Interviewer: The target is a cell wall hydrolase SleB domain-containing protein from Alphaproteobacteria, possibly just one domain of it: MNEAQLVLARTAYGEARGEGYAGMQAVANVVMRRATLGGWWGDSVISVCMKKAQFTAWNQNDPNAALIRTKEPNKGDALFDLAYEIAGLAIAGDLPDVTGGATHYYNPRIVTPTWISAFNETAVVGQHRFGVA

The starting nanobody, numbered sequentially like the target, is: QVQLVESGGGLVQAGGSLRLSCAASGFTSIYGAMRWYRQAPGKEREWVAAIYIRTGRTYYADSVKGRFTISRDNAKNTVYLQMNSLKPEDTAVYYCNVYLIFVTESEANYWGQGTQVTVSA

A model of the two together, with the target as the first chain:
């Protein structure tokens, strides 16, 4: 079992399963960008995904997050199977970047992030704005 | 098993150039990145540049774009950091890093010992 692929799949699923392939692809793109950069977000796929307060799948004391952390491929959840395939492409270096090199994203209908004044938008995917700050 | 040996550090005047090398051995994965980091006294280690092992794509921190170039010699399994137009704020210990993704297992980070770069005004 590839732990990095599974962790990335759970992360993208938890963040963007409601936005289908493109949404989960964009989240995986950001994770891979952060992991490749190796900055303060983390220096690996797993550490980026599990960074406190960054991705909902890893929230403590959250029953929905706990359920997401039980997901495995080929267990009857087609959307998770898709997340797992996306994650596989990402860690193999074969997932196209649809975010324009983004390291940050937010949903403007939900939140105005603290870094918004430094944010330079590079793409819009679904209801999320992607960019660098 | 994985071993990283940096070289090429030293003292240079502002505006000068240095080339760092990192000889890597003990791995065969084609997925991941080779990277340079730096740490100035009293500061956190910061990322400088990365090159993808499979594709050769390169990425740079904003503070070094246009001045630094990361490159790789596949035959020697060596990564380089060409540092031009050096500034006193580039003074730091520079660390080589190899980040490997193992398709069948997981991932790992490996670090070199560091090489000192000092840029005098």
């Amino acid at each position: 079992m590839n732990e990095a692929q599974l962790v990335l799949a759970r992360t993208a699923y938890g963040e963007a399963r409601g936005e289908g392939y493109a949404g989960m692809q964009a989240v995986a793109n950001v994770v891979m960008r952060r992991a490749t950069l190796g900055g303060w977000w983390g220096d690996s796929v797993i550490s980026v995904c599990m960074k406190k307060a960054q991705f909902t799948a890893w929230n403590q004391n959250d029953p929905n997050a706990a359920l997401i952390r039980t997901k495995e491929p080929n267990k009857g959840d087609a959307l998770f199977d898709l997340a797992y395939e996306i994650a596989g492409l990402a860690i193999a270096g074969d997932l196209p970047d649809v975010t324009g090199g983004a390291t940050h994203y937010y949903n403007p209908r939900i939140v105005t992030p603290t870094w918004i004044s430094a944010f330079n938008e590079t793409a819009v995917v679904g209801q999320h704005r992607f960019g660098v700050a | 098993q994985v071993q990283l040996v940096e070289s090429g550090g030293g003292l240079v005047q502002a505006g000068g150039s240095l080339r760092l090398s990192c000889a890597a051995s003990g791995f065969t994965s084609i997925y991941g990145a080779m990277r340079w980091y730096r740490q100035a006294p009293g500061k956190e280690r910061e990322w400088v540049a990365a090159i993808y092992i499979r594709t050769g794509r390169t990425y740079y921190a904003d503070s070094v774009k246009g001045r630094f170039t990361i490159s790789r010699d596949n035959a020697k399994n060596t990564v380089y950091l060409q540092m031009n137009s050096l500034k006193p704020e580039d003074t730091a210990v520079y660390y080589c890093n190899v980040y490997l993704i193992f398709v069948t297992e997981s991932e790992a980070n490996y670090w070199g010992q560091g090489t000192q770069v000092t840029v005098s005004a």

Designer: All structures and changes in binding here are computational predictions, and none is confirmed by measurement.

Interviewer: Is the T104L variant predicted to strengthen or weaken binding to the target?

Designer: It is predicted to weaken it greatly. T104, in the binder's CDR3, only grazes the target's M1 and N2, yet with leucine there the model finds no reliable placement for the binder. Such slight contacts don't explain the loss, though the polar, branched threonine may help shape the loop. The starting design remains the running best.

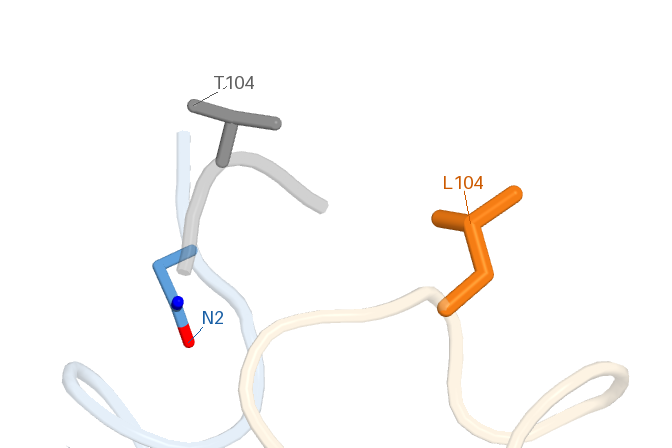
T104L on the earlier design's pose near target N2, with the old side chain gray, the new one orange and target residues blue. The close-ups each come from a single predicted structure, whose polar contacts are dashed; a bond that most other predictions lack is treated as absent in the text.

Interviewer: Is E105R likely to be harmful to binding?

Designer: No, it is likely beneficial. The glutamate in CDR3 makes only a backbone-to-backbone hydrogen bond with the target's E3, whereas arginine rests against the target's I91. Its long side chain plausibly reaches that greasy surface, and the replacement also removes a negative charge near the acidic E3.

The rest of the interface shifts too. Binder F102 and V103 lose their backbone bonds to target N2. In CDR1, Y31 moves from target A92 to M32, I30 picks up A92, and A33 meets T36. E105R is carried forward.

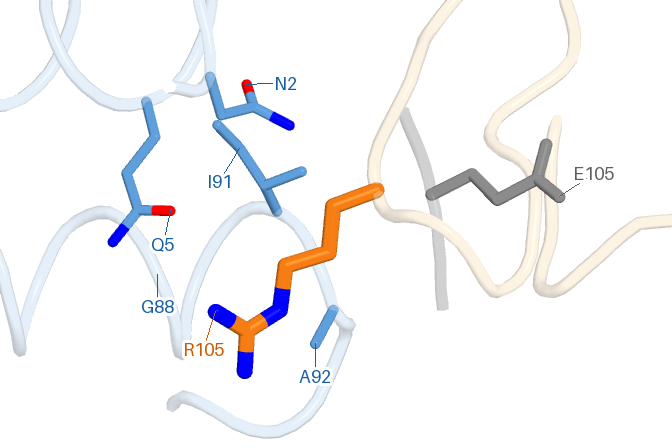
E105R, with the old binder laid onto the new pose, among target N2, Q5, G88, I91 and A92.

Interviewer: Is Y99H+E107W harmful or helpful?

Designer: Very harmful, apparently, as the modelled complex no longer settles. Both positions are in CDR3. Y99 lies against the target's A35, T36 and S44, while E107 touches S44 and V45 and hydrogen-bonds to the backbone of V45 and I46. Histidine offers a smaller ring, and bulky tryptophan cannot accept hydrogen bonds as a carboxylate does. Either could be responsible, and neither is kept.

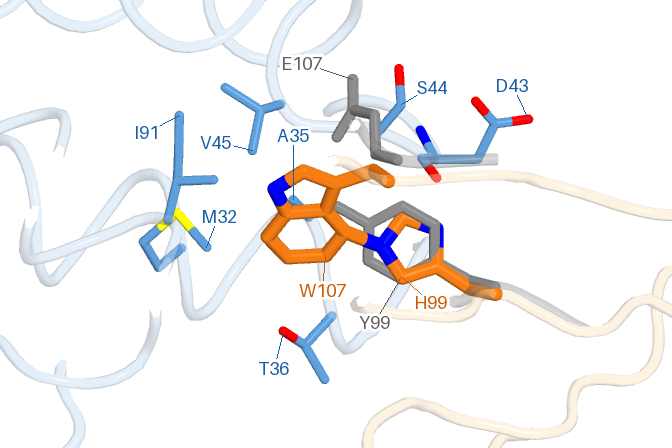
Y99H+E107W on the earlier design's pose, with target M32, A35, T36, D43, S44, V45 and I91.

Interviewer: How does Y52H+E107I fare against the target compared with the running best?

Designer: It fares far worse in the prediction, with no dependable binding position. Y52, in CDR2, leans on the target's T36, and histidine would cover less surface. Isoleucine at 107 has no polar atoms in its side chain to bond with the backbone of target V45 and I46. Suspicion falls on losing the glutamate again, but a paired replacement cannot establish that. The running best is unchanged.

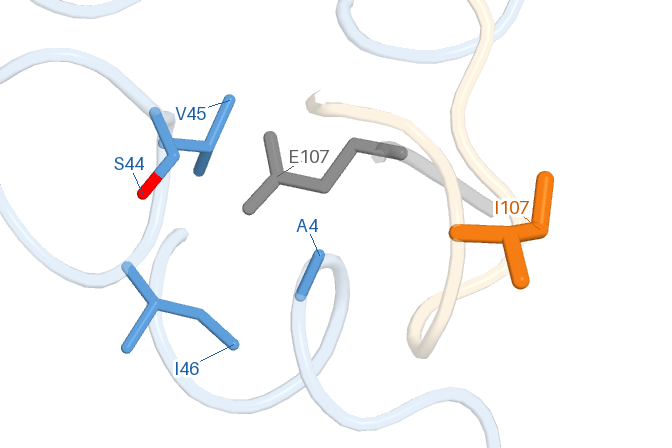
E107I on the earlier design's pose, with target A4, S44, V45 and I46.

Interviewer: Does R35S sacrifice binding strength?

Designer: Yes, a great deal of predicted strength is sacrificed. The binder's R35, in CDR1, hydrogen-bonds to the backbone of target A35, T36 and D43, and lies along G38 and D43. Arginine can donate to several carbonyls at once, which suits this spot where a target helix gives way to a loop. Serine is presumably far too short to span them, and the variant has no convincing bound arrangement. R35 stays.

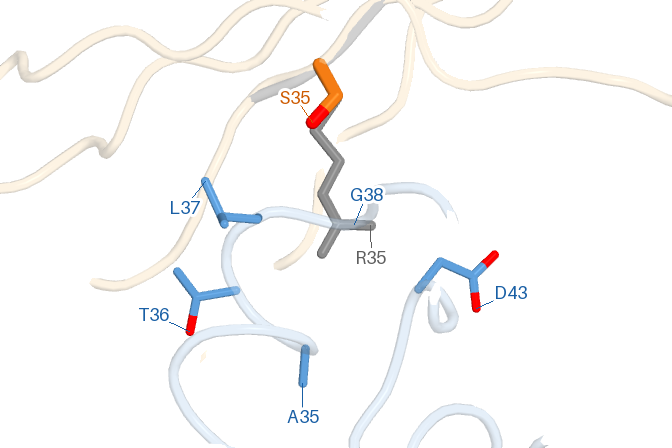
R35S on the earlier design's pose, with target A35, T36, L37, G38 and D43.

Interviewer: Pick the right word for the binding of Y59D+Y99M: stronger or weaker?

Designer: Much weaker, by prediction, and the model cannot dock it with any certainty. Y59 in CDR2 hydrogen-bonds to the target's R33 and nestles against R33 and L37. Aspartate might pair with that arginine, but it gives up the ring that covers the leucine. In CDR3, flexible methionine replaces the flat ring that Y99 lays across target A35, T36 and S44. The two effects cannot be separated, and both tyrosines stay.

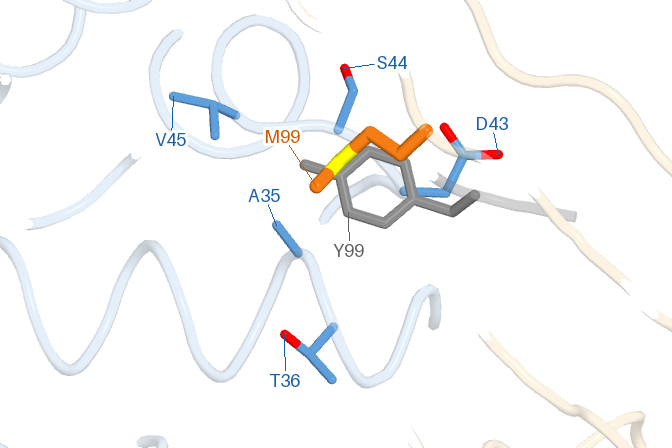
Y99M with target A35, T36, D43, S44 and V45.

Interviewer: Is the A33V variant predicted to strengthen or weaken binding?

Designer: It is predicted to strengthen it greatly. This CDR1 position touches the target's T36 both before and after, so valine's extra methyl groups probably fill the space beside that threonine more snugly.

Its neighbours adjust as well. Binder I30 trades target A92 for I91, R54 gains a hydrogen bond to the backbone of G93, and Y59 gains contact with T36. Meanwhile binder Y52 leaves T36, and framework W47 leaves G39. A33V joins E105R in the running best.

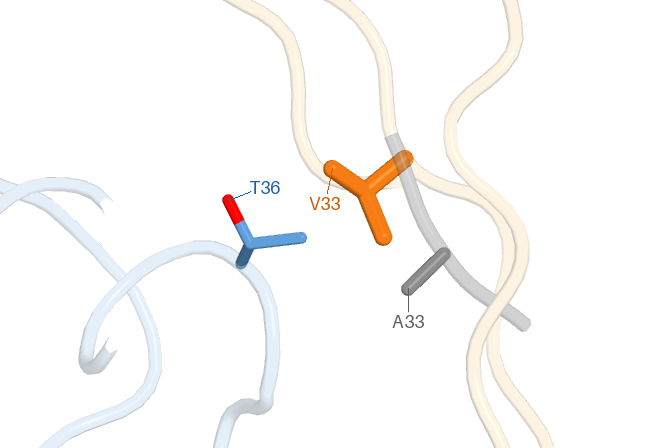
A33V beside target T36.

Interviewer: Is I30T likely to be harmful to binding?

Designer: Yes, it is likely very harmful. I30 in CDR1 sits against the target's I91, one hydrophobic side chain on another. Threonine loses that contact and merely brushes A92. It seems too short and too polar for this patch of helix, so isoleucine is retained.

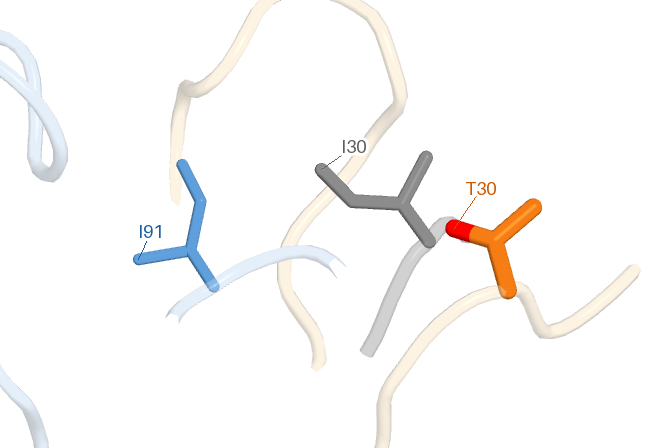
I30T beside target I91.

Interviewer: Is Y31R harmful or helpful?

Designer: Very harmful, apparently, with no trustworthy complex predicted. Y31 in CDR1 presses against the target's M32 and I91 and hydrogen-bonds to T36. Arginine can donate hydrogen bonds too, but it would bring a charge into a largely nonpolar site and remove the aromatic ring. That mismatch is the likely cost, and the replacement is dropped.

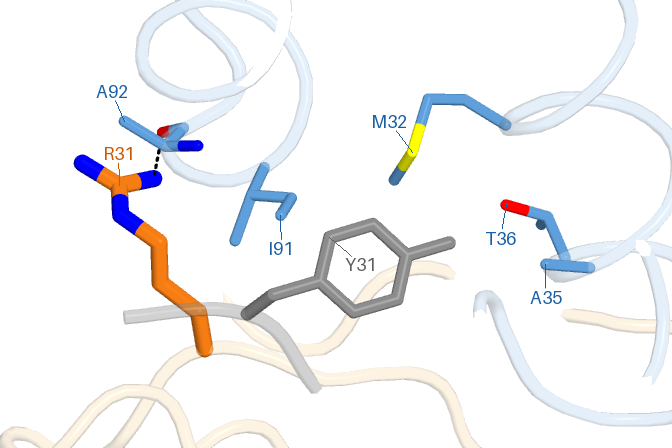
Y31R with target M32, A35, T36, I91 and A92.

Interviewer: Briefly, how does I101F+R105D fare compared with the running best?

Designer: It fares far worse, and the prediction yields no clear binding mode. In CDR3, I101 fits against the target's A4 and I91, where phenylalanine may be too bulky. R105 by now lies along target E3, Q5 and I91, with a hydrogen bond to Q5 and a backbone-to-backbone bond with A4. Aspartate is much shorter and would put a negative charge near E3. The blame cannot be assigned to either alone, and neither is carried forward.

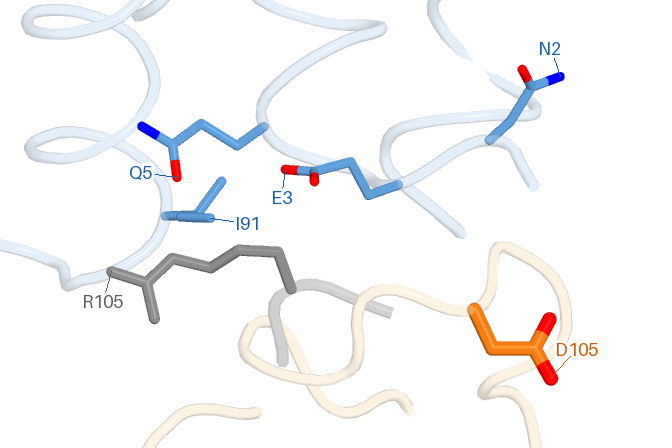
R105D on the earlier design's pose, with target N2, E3, Q5 and I91.

Interviewer: Does R105H sacrifice binding strength?

Designer: Yes, the expected sacrifice is large. Histidine keeps the backbone bond with the target's A4, and it still touches and hydrogen-bonds to Q5. What it loses is contact with E3 and I91. Those hydrogen bonds therefore seem insufficient, and arginine's reach, perhaps with its positive charge, looks like the valuable part. R105 stays.

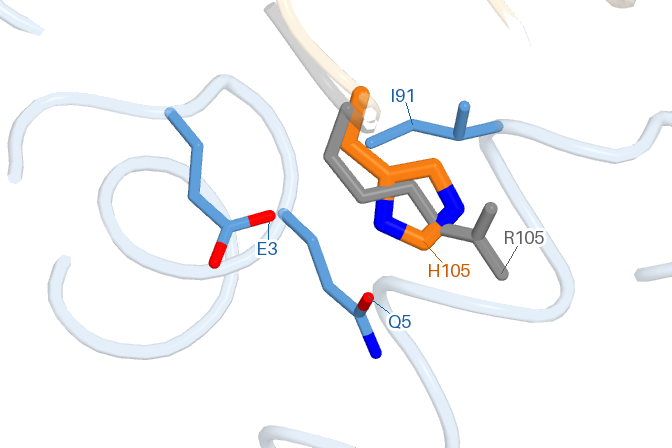
R105H with target E3, Q5 and I91.

Interviewer: Which word fits the binding of Y31F+Y52T: stronger or weaker?

Designer: Stronger, according to the prediction. Phenylalanine at 31 in CDR1 keeps its ring against the target's M32, though the contact with I91 and the hydrogen bond to T36 are gone. Set beside Y31R, this suggests that the ring matters more than the hydroxyl. In CDR2, Y52 only skims target G93, and threonine only skims T36. The contacts don't explain the gain, and neither replacement can take the credit alone. Both enter the running best.

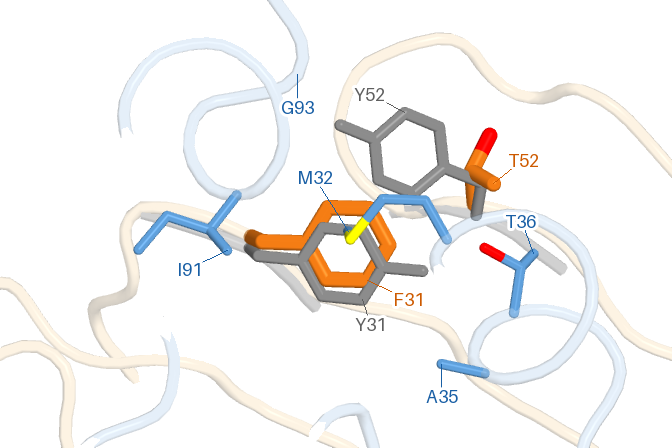
Y31F+Y52T with target M32, A35, T36, I91 and G93.

Interviewer: Is S106P predicted to strengthen or weaken binding?

Designer: It is predicted to weaken it. Neither serine nor proline at this CDR3 position keeps a lasting contact with the target, but the neighbouring R105 loses its contact with target E3, its backbone bond with A4 and its hydrogen bond to Q5. Binder F102 regains a backbone bond to target N2, which apparently does not compensate. Proline restricts the backbone and probably bends the loop out of its favored shape. Serine is kept.

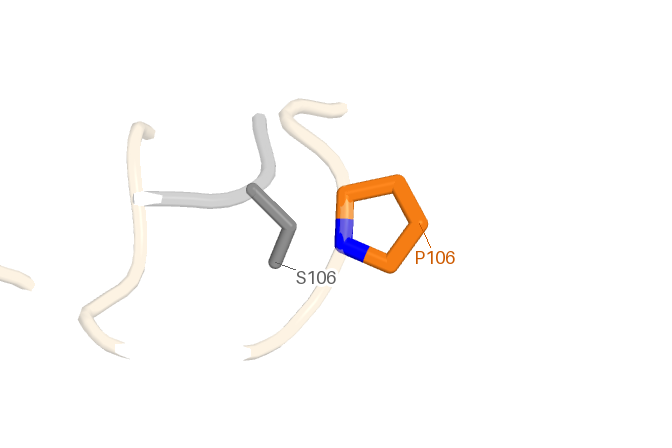
S106P, with no target residue close enough to be drawn.

Interviewer: Is E107Q likely to be harmful to binding?

Designer: Yes, it is likely very harmful. E107 in CDR3 hydrogen-bonds to the target's S44 and to the backbone of V45 and I46, while touching S44 and I46. Glutamine is nearly the same size, yet holds no consistent contact. Elsewhere binder I30 loses target I91, R35 loses L37, and F31 slides from M32 to A92.

V45 and I46 begin a helix, where exposed backbone NH groups welcome a negative charge. The carboxylate probably caps that helix, which would also fit the poor showing of the designs containing tryptophan or isoleucine here. E107 stays.

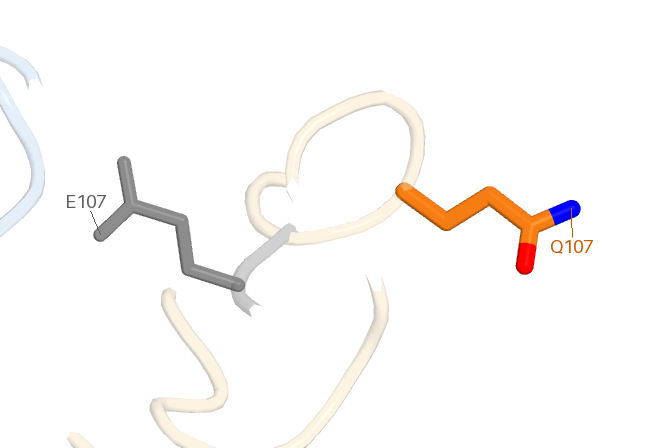
E107Q, with the old binder laid onto the new pose and no target residue close enough to be drawn.

Interviewer: Is I30M harmful or helpful?

Designer: Neither, apparently. Methionine preserves the CDR1 contact with the target's I91 and adds A92, and binder R35 gains a hydrogen bond to the backbone of target L37. These additions bring no clear predicted advantage. Taken with I30T, this suggests that the position needs a sizeable hydrophobic side chain but tolerates different shapes. The running best keeps isoleucine.

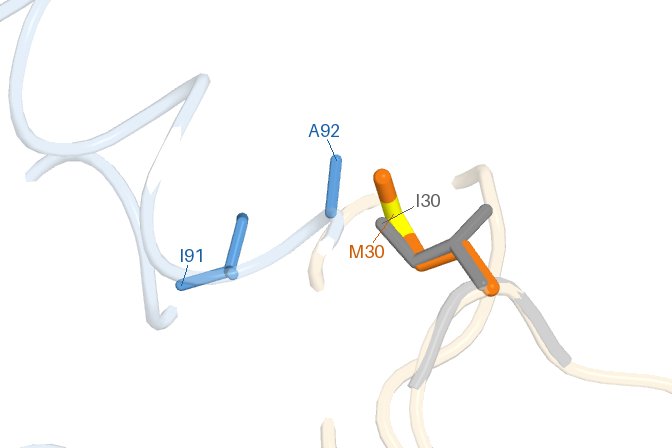
I30M with target I91 and A92.

Interviewer: Which design is best overall?

Designer: The one carrying Y31F+A33V+Y52T+E105R, which has a confidently modelled interface and is predicted to bind far better than the start: QVQLVESGGGLVQAGGSLRLSCAASGFTSIFGVMRWYRQAPGKEREWVAAITIRTGRTYYADSVKGRFTISRDNAKNTVYLQMNSLKPEDTAVYYCNVYLIFVTRSEANYWGQGTQVTVSA

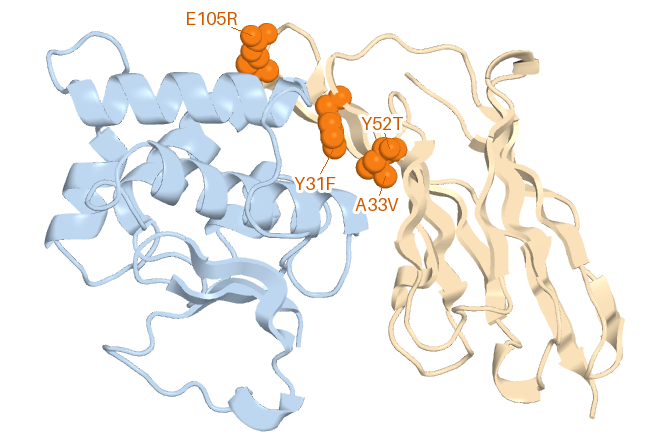
The whole final complex, with the target pale blue, the binder pale orange and the side chains that differ from the start as orange spheres.

Interviewer: What does this target want from a binder?

Designer: The predictions favor charged side chains that grip its exposed backbone: R35 for target A35, T36 and D43, and E107 for the helix beginning at V45. They favor nonpolar cover on its helices, with isoleucine or methionine at 30 against I91, an aromatic ring at 31 against M32, and valine at 33 against T36. A long arginine at 105 reaches across target E3, Q5 and I91.

Binder Y59, Y99 and I101 add packing, though they are replaced only in paired designs. Framework Y37 and W47 hold target G38 and L37, R54 forms a salt bridge with D94, and N109 bonds to D43, but none of these is varied.

The predictions argue against shortening R35 or R105, neutralizing E107, or putting a small polar residue at 30 or a charge at 31. They also disfavor leucine at 104 and proline at 106, positions that scarcely meet the target but may set the shape of CDR3.